# Redesigning a nanobody against a bacterial response regulator

Our target was a bacterial response regulator, or possibly one domain of it: MTSEAKRILVIEDDQQVRKLFQVKLSRLGYVVDEASDGNEGLSSCQKNRYDLVITDLVMPEKEGIETIIELKKDYSDIKIIAISGGGRLDPSNYLNIAKKLGANRVFTKPVEWDQMIEAVEKLTSEA

The starting nanobody, numbered sequentially rather than by an antibody scheme, was: QVKLEESGGGLVQAGGSLRLSCAASERYAMSHNMAWFRQAPGAEREFVAVILPRGGRPYYADSVKGRFTISRDNAKVTVYLQMNNLKREDTAVYFCAVFVRRKNKGQMIVSTYWGQGTQVTVSS

Predicted structure:
Amino acid sequence: MTSEAKRILVIEDDQQVRKLFQVKLSRLGYVVDEASDGNEGLSSCQKNRYDLVITDLVMPEKEGIETIIELKKDYSDIKIIAISGGGRLDPSNYLNIAKKLGANRVFTKPVEWDQMIEAVEKLTSEA
Amino acid sequence: QVKLEESGGGLVQAGGSLRLSCAASERYAMSHNMAWFRQAPGAEREFVAVILPRGGRPYYADSVKGRFTISRDNAKVTVYLQMNNLKREDTAVYFCAVFVRRKNKGQMIVSTYWGQGTQVTVSS
């Protein structure tokens, strides 16, 4: 059992983006689970305890906003990073909703990996 | 492209109520997240409430929870914001937004469309 390793869930419908997160975070020593939509992500949280959830806001099935709200309702201390595609134009307001509803950090895609890793390290360290 | 038109703003005494309306020009707007934001003079635009398309689930900023209610009427292609127990700090221009999810160059993106805003002024 690897209970000492920090456990991260990545919720992202784009398989290539999801795999990129998995590879980068696993190389840093995190145990990384993947989900392709918010419903799968919420189901995963019922089965496993995560130190951090990274979720895309714009997904075909369950909206990332709804996912964040349900996570914070059920796991009030869970740490959440929200990401949103669509470039730099007008994603800030959608990310603002995510922040106000419980996300700890928000990023636009493409993510700046140095900043993402820093956020992951901060949020998975002692609260 | 969808156009949004807000109405229902005005001057109201503290403790009073107003109901804002946001009519959308395209029915497909009802299939997307719709929200109210507000902007006081000199401040950044801030989130007020959002309503999800399926089930019509509403969510609120903490500052308005319990006082404001967002709802939608799919037949009238309209979203409402019922504002009760208004306070001076609620004074702002209120904007309706729709967050249209669509595919662009193989990626899912959000295109945000805004109304022109409606002024709400709460007097002491």
């Amino acid at each position: 059992m690897t209970s000492e390793a920090k456990r991260i869930l990545v919720i992202e419908d784009d398989q290539q983006v999801r795999k990129l997160f998995q590879v980068k975070l696993s190389r840093l020593g995190y145990v990384v689970d993947e989900a392709s939509d918010g419903n799968e992500g919420l189901s995963s949280c019922q089965k496993n305890r995560y130190d951090l959830v990274i979720t895309d806001l714009v997904m075909p099935e369950k909206e990332g906003i709804e996912t964040i709200i349900e996570l914070k309702k059920d796991y009030s201390d869970i740490k959440i990073i929200a990401i949103s595609g669509g470039g730099r134009l007008d994603p800030s307001n959608y990310l603002n909703i995510a922040k106000k509803l419980g996300a700890n950090r928000v990023f636009t895609k493409p993510v700046e990996w140095d900043q993402m890793i820093e956020a992951v390290e901060k949020l998975t360290s002692e609260a | 492209q969808v156009k949004l038109e807000e109405s229902g703003g005005g001057l109201v005494q503290a403790g009073g109520s107003l109901r804002l309306s946001c009519a959308a020009s395209e029915r497909y707007a009802m299939s997307h997240n719709m929200a109210w934001f507000r902007q006081a003079p000199g401040a950044e635009r801030e989130f007020v409430a959002v309503i999800l398309p399926r089930g019509g689930r509403p969510y609120y900023a903490d500052s308005v929870k319990g006082r404001f209610t967002i709802s939608r009427d799919n037949a009238k292609v309209t979203v409402y914001l019922q504002m009760n127990n208004l306070k001076r700090e609620d004074t702002a221009v209120y904007f309706c937004a729709v967050f249209v999810r669509r595919k662009n160059k193989g990626q899912m993106i959000v295109s945000t469309y805004w109304g022109q805003g409606t002024q709400v002024t709460v007097s002491s």

Every structure and verdict here came from computation, with no affinity ever measured.

## CDR3 and the target loop around V58

The first mutant, K103->R + V110->L, outperformed the starting nanobody in silico. Both changes lay in CDR3. Leucine at 110 rested against target V58 and Y94, as valine had, and its extra carbon may have filled that hydrophobic space better. Arginine at 103 just grazed target P60, where lysine had found no lasting partner. Either change could have been responsible, and both went into the working design.

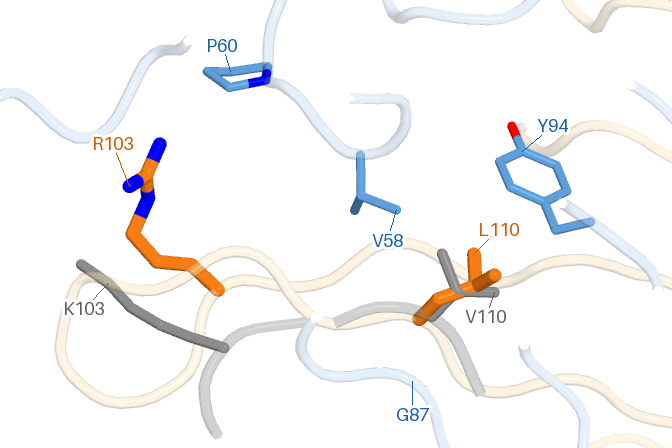
V110->L and K103->R near target V58, P60 and Y94, with old side chains in gray, new ones in orange and target residues in blue. The close-ups each come from a single predicted structure, whose polar contacts are dashed; a bond that most other predictions lack is treated as absent in the text.

Next came R101->L + R103->Y, which was predicted to destabilize the complex severely. Binder R101 had lain against target V58 and E63 and donated a hydrogen bond to the backbone of target M59. Leucine, whose side chain has no donor, kept only the V58 contact, while tyrosine at 103 lost the light touch on target P60. The missing hydrogen bond was a plausible cause, though it was not tested alone.

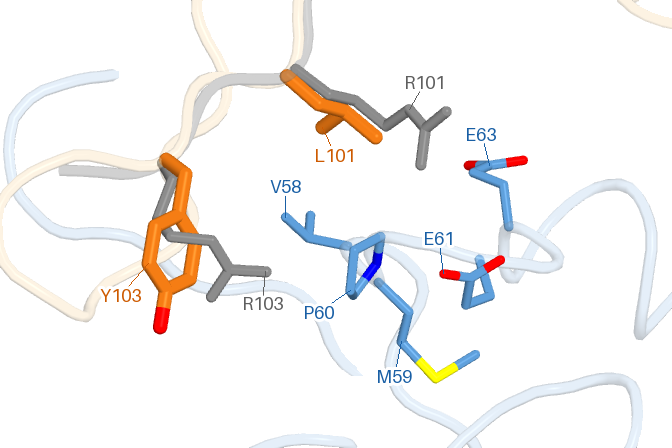
R101->L and R103->Y beside target V58, M59, P60 and E63.

R54->P + R101->P underperformed the working design in silico. Position 54, in CDR2, had no stable contact before or after. Proline at 101 still met target V58 but gave up target E63 and the backbone hydrogen bond, and binder M108 came away from target M59. Either proline might also have strained its loop.

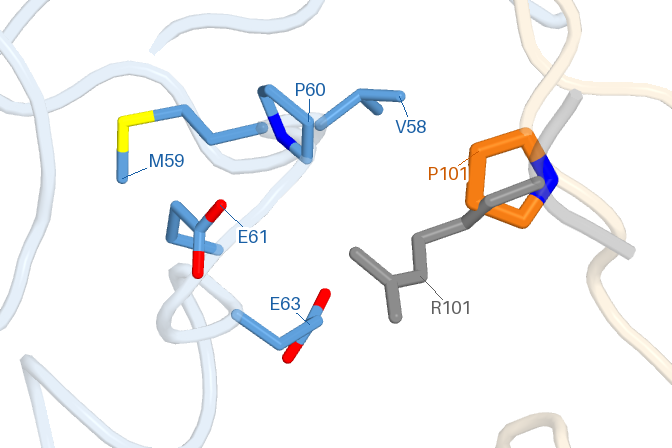
R101->P beside target V58, M59 and E63.

## CDR2 and the edge of CDR3

Let's turn to CDR2, where R57->K + Y59->W was predicted to destabilize the complex. Binder R57 had formed salt bridges with target E66 and E70, despite sitting near the like charge of target K62. Lysine kept the charge but only brushed target I69. Tryptophan preserved the tyrosine's contacts with target I69 and L101 and added a hydrogen bond to the backbone of target K100, while binder T112 settled against target L89. Those additions were not enough to carry the pair.

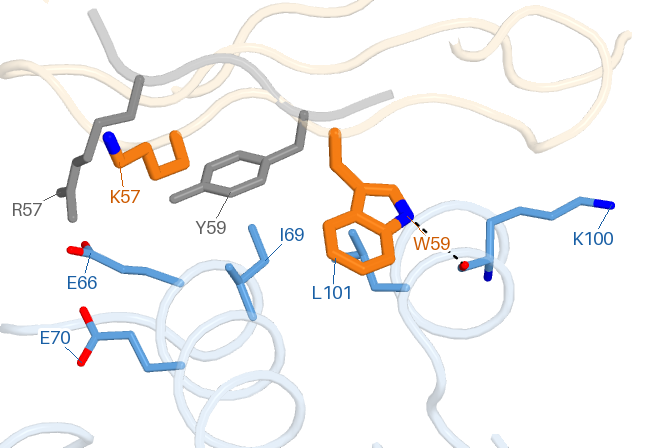
R57->K and Y59->W among target E66, I69, E70, K100 and L101.

With R57->Y + S111->H, the nanobody underperformed in silico. Tyrosine at 57 lost the salt bridges and found nothing lasting in their place. In CDR3, histidine reached target L89, whereas serine had held no steady contact, but that gain apparently did not cover the cost.

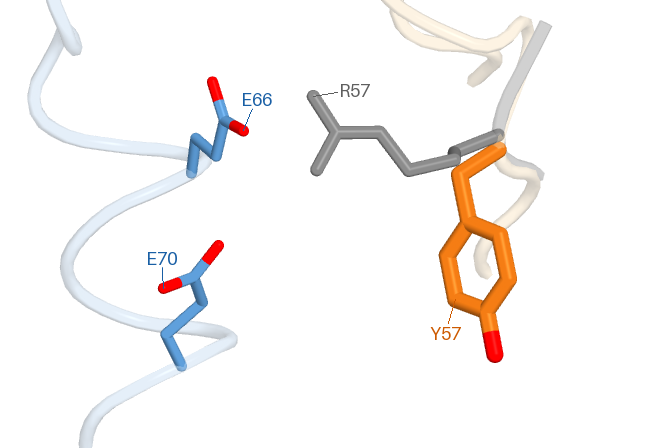
R57->Y opposite target E66 and E70.

R57->E + T112->H underperformed by a wide margin in silico. Glutamate at 57 made no persistent contact, and its negative charge may have been repelled by target E66 and E70. At 112, a faint touch on target D90 gave way to histidine lying against target L89. The working design still carried only the first mutant's changes.

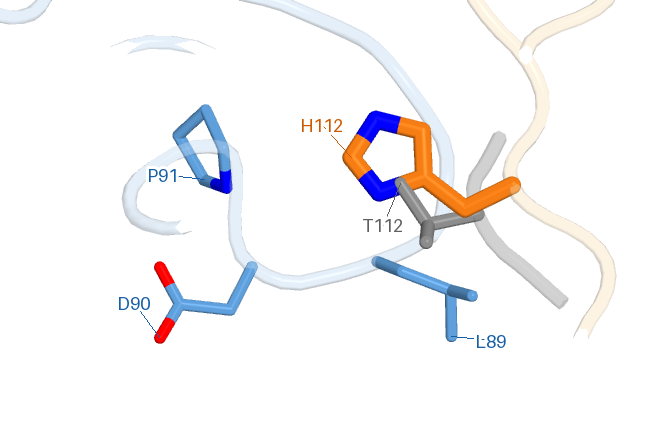
T112->H near target L89, D90 and P91.

P58->G + S111->D was predicted to stabilize the complex and became the working design. Neither position had a steady target contact before or after, so the contacts did not explain the gain. Notice that binder R57 actually lost its salt bridges to target E66 and E70 and ended up near the positive target K73. Glycine may have let CDR2 relax, but that was only a guess. In this setting, at least, the salt bridges were dispensable.

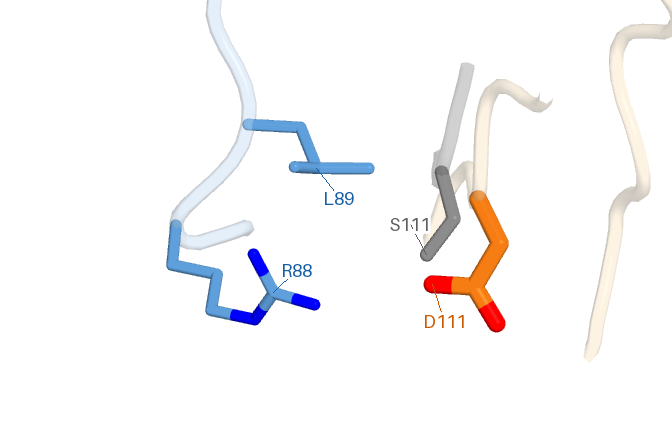
S111->D near target R88 and L89.

For Y59->I + Q107->R, the prediction was a strongly destabilized complex. Isoleucine still met target I69 and L101, but perhaps covered them less well than a broad aromatic ring. Arginine at 107 lost the glutamine's slight contact with target D14. Other contacts shifted too: binder L52 left target E66, while binder V50 and R101 closed on target I97 and V58, respectively.

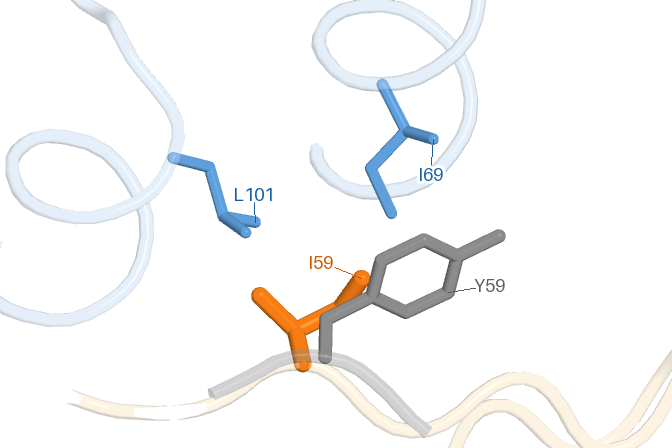
Y59->I against target I69 and L101.

## CDR3 between target V58 and Y94

R101->L + L110->V underperformed the working design in silico. By now binder R101 was hydrogen bonding to the backbone of target M59 and E61 and leaning on target E63. Leucine traded all that for contact with target V58. Going back to valine at 110 kept target V58 but lost target Y94, so both changes offered a plausible reason for the decline.

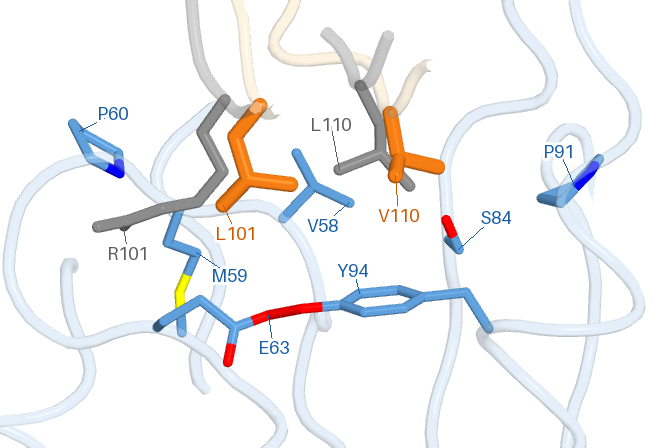
R101->L and L110->V with target V58, M59, E63 and Y94.

F99->V + T112->V was predicted to destabilize the complex greatly. The ring of binder F99 had spanned target Y94 and I97, and the smaller valine reached only Y94. At 112, where threonine had skimmed target L89, valine also skimmed target D90, P91 and Y94. Binder I109 and Y113 gained contacts with target G86 and L89, while binder M108 lost target M59. Scattered new contacts seemed a poor substitute for a well-placed ring.

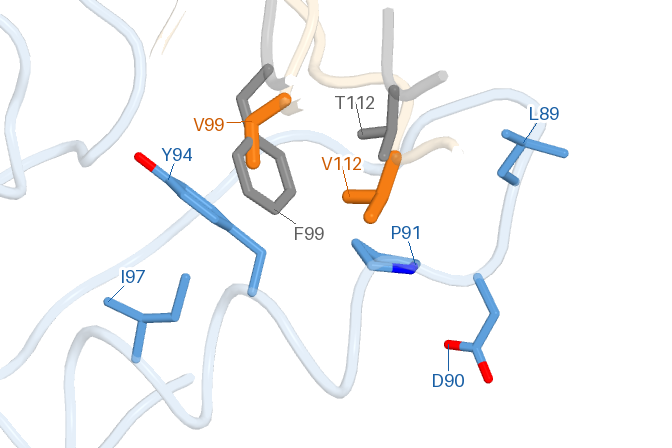
F99->V and T112->V with target L89, P91, Y94 and I97.

The mutant L110->W + D111->V badly underperformed in silico. Tryptophan kept the leucine's partners, target V58 and Y94, and added target E63. Valine at 111 picked up target L89, and binder R101 gained a salt bridge to target E63. However, binder M108 lost its hold on target M59 and P60. The bulky indole may have crowded that neighbor, or removing the aspartate may have mattered.

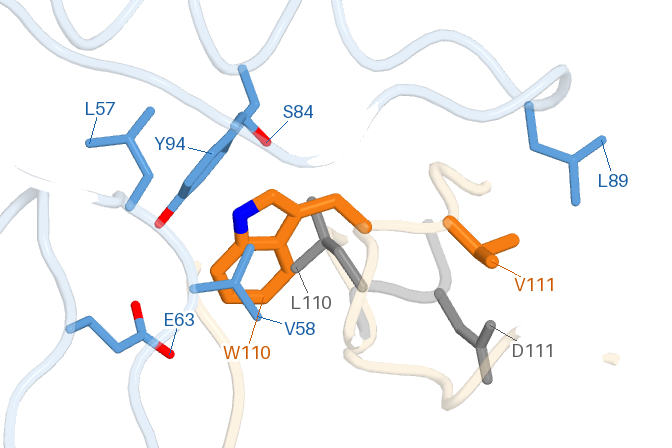
L110->W and D111->V among target V58, E63, L89 and Y94.

F99->L + L110->A brought a large predicted destabilization. Leucine at 99 lost target I97, and alanine at 110 lost target V58, leaving both touching only target Y94. Each original side chain had linked that tyrosine to another hydrophobic residue, and shrinking them together probably left the surface poorly filled.

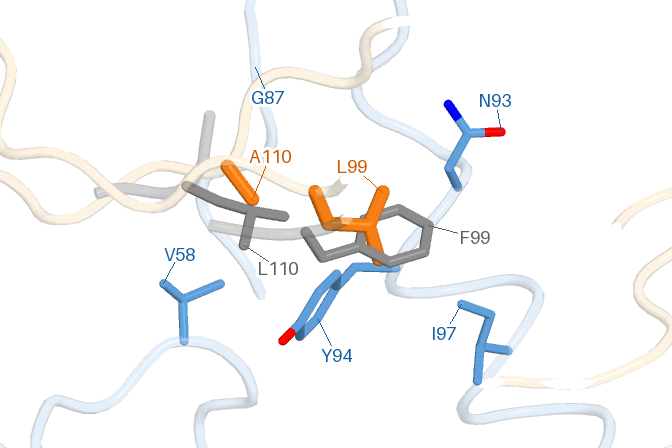
F99->L and L110->A with target V58, Y94 and I97.

## The target's helical face and neighboring loops

V50->A + T112->S underperformed heavily in silico. Binder V50, in CDR2, had only grazed target I97 and L101, and alanine lost even that. Serine at 112 kept a light touch on target L89 and added one on target D90. Meanwhile, binder M108 lost target M59 and binder R101 gained target V58. These modest shifts did not readily explain so large a drop.

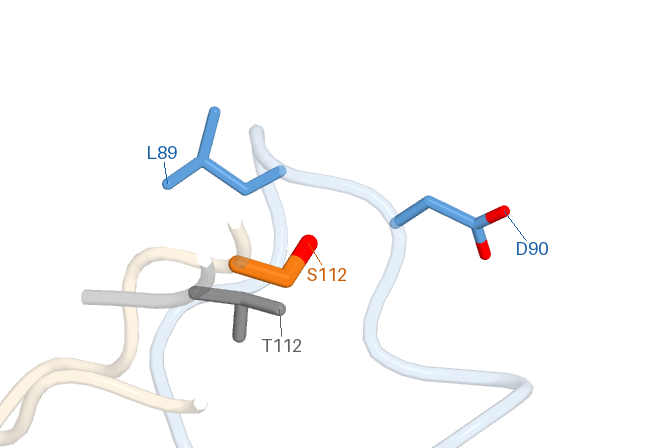
T112->S beside target L89 and D90.

What about R101->K + I109->V? It was predicted to destabilize the complex. Lysine kept the hydrogen bond to the backbone of target M59 and touched target V58, but lost target E61 and E63. Position 109 brushed target V58 with either side chain. Arginine's broad guanidinium group can bridge backbone carbonyls, which may be why keeping the charge alone did not suffice.

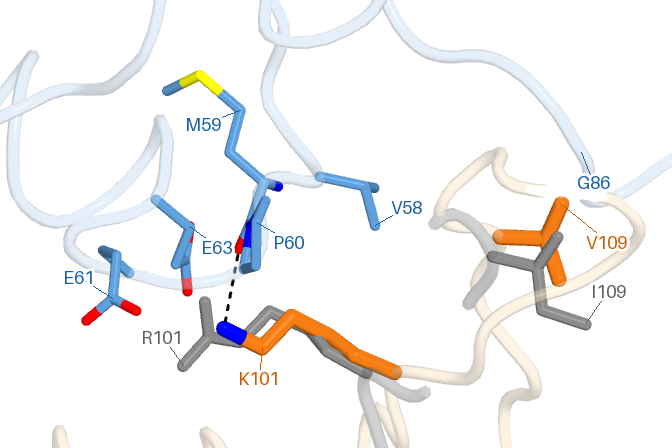
R101->K and I109->V near target V58, M59, E61 and E63.

In silico, Y59->L + T112->V greatly underperformed the working design. Leucine retained the contacts with target I69 and L101, and valine sat more firmly against target L89 than threonine had, so the contacts gave little explanation. The result fitted a preference for tyrosine at 59, but T112->V had also appeared in an earlier steep decline and could have shared the blame.

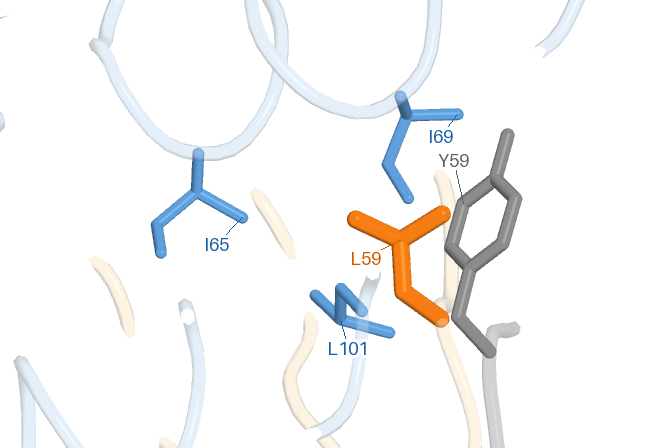
Y59->L against target I65, I69 and L101.

## The interface as a whole

The best design carried P58->G + K103->R + V110->L + S111->D. It far outperformed the starting nanobody in silico, and its interface was predicted with moderate confidence.

Its sequence was: QVKLEESGGGLVQAGGSLRLSCAASERYAMSHNMAWFRQAPGAEREFVAVILPRGGRGYYADSVKGRFTISRDNAKVTVYLQMNNLKREDTAVYFCAVFVRRRNKGQMILDTYWGQGTQVTVSS

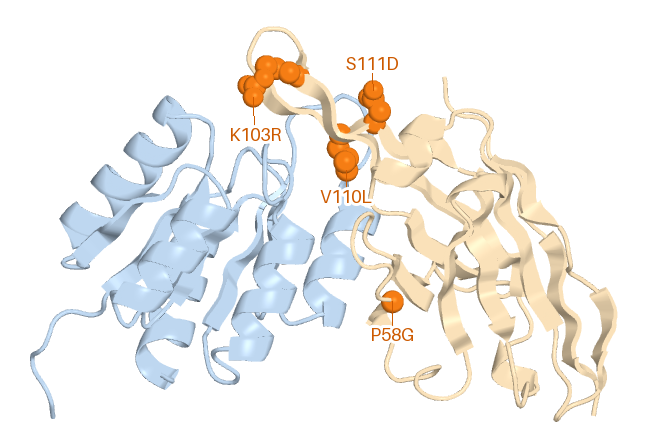
The final complex, with the target in pale blue, the binder in pale orange and side chains that differ from the start as orange spheres.

So what did this target want? Changes always came in pairs, so each preference was an inference. At the target loop around M59, the predictions favored arginine at binder position 101, donating hydrogen bonds to the backbone, with binder M108 lying along target V58, M59 and P60. Mutants with leucine, proline or lysine at 101 all fell behind.

Around target Y94, they favored hydrophobic side chains of matching size: phenylalanine at 99, reaching target I97, and leucine at 110, reaching target V58. Against target I69 and L101 they favored tyrosine at 59, with valine kept at 50. Binder F37, F47 and W114 covered more of the helical face, binder L52 met target E66, and binder N33 hydrogen bonded to target E63 and Y94, though none of these was varied.

The predictions argued against shrinking binder F99, placing alanine or tryptophan at 110, or putting a negative charge at 57. Arginine remained the favored residue there even though its salt bridges disappeared. Added contact with target L89 never accompanied an improvement, so the predictions favored preserving the hydrophobic fit and the backbone hydrogen bonds over collecting contacts at the edge.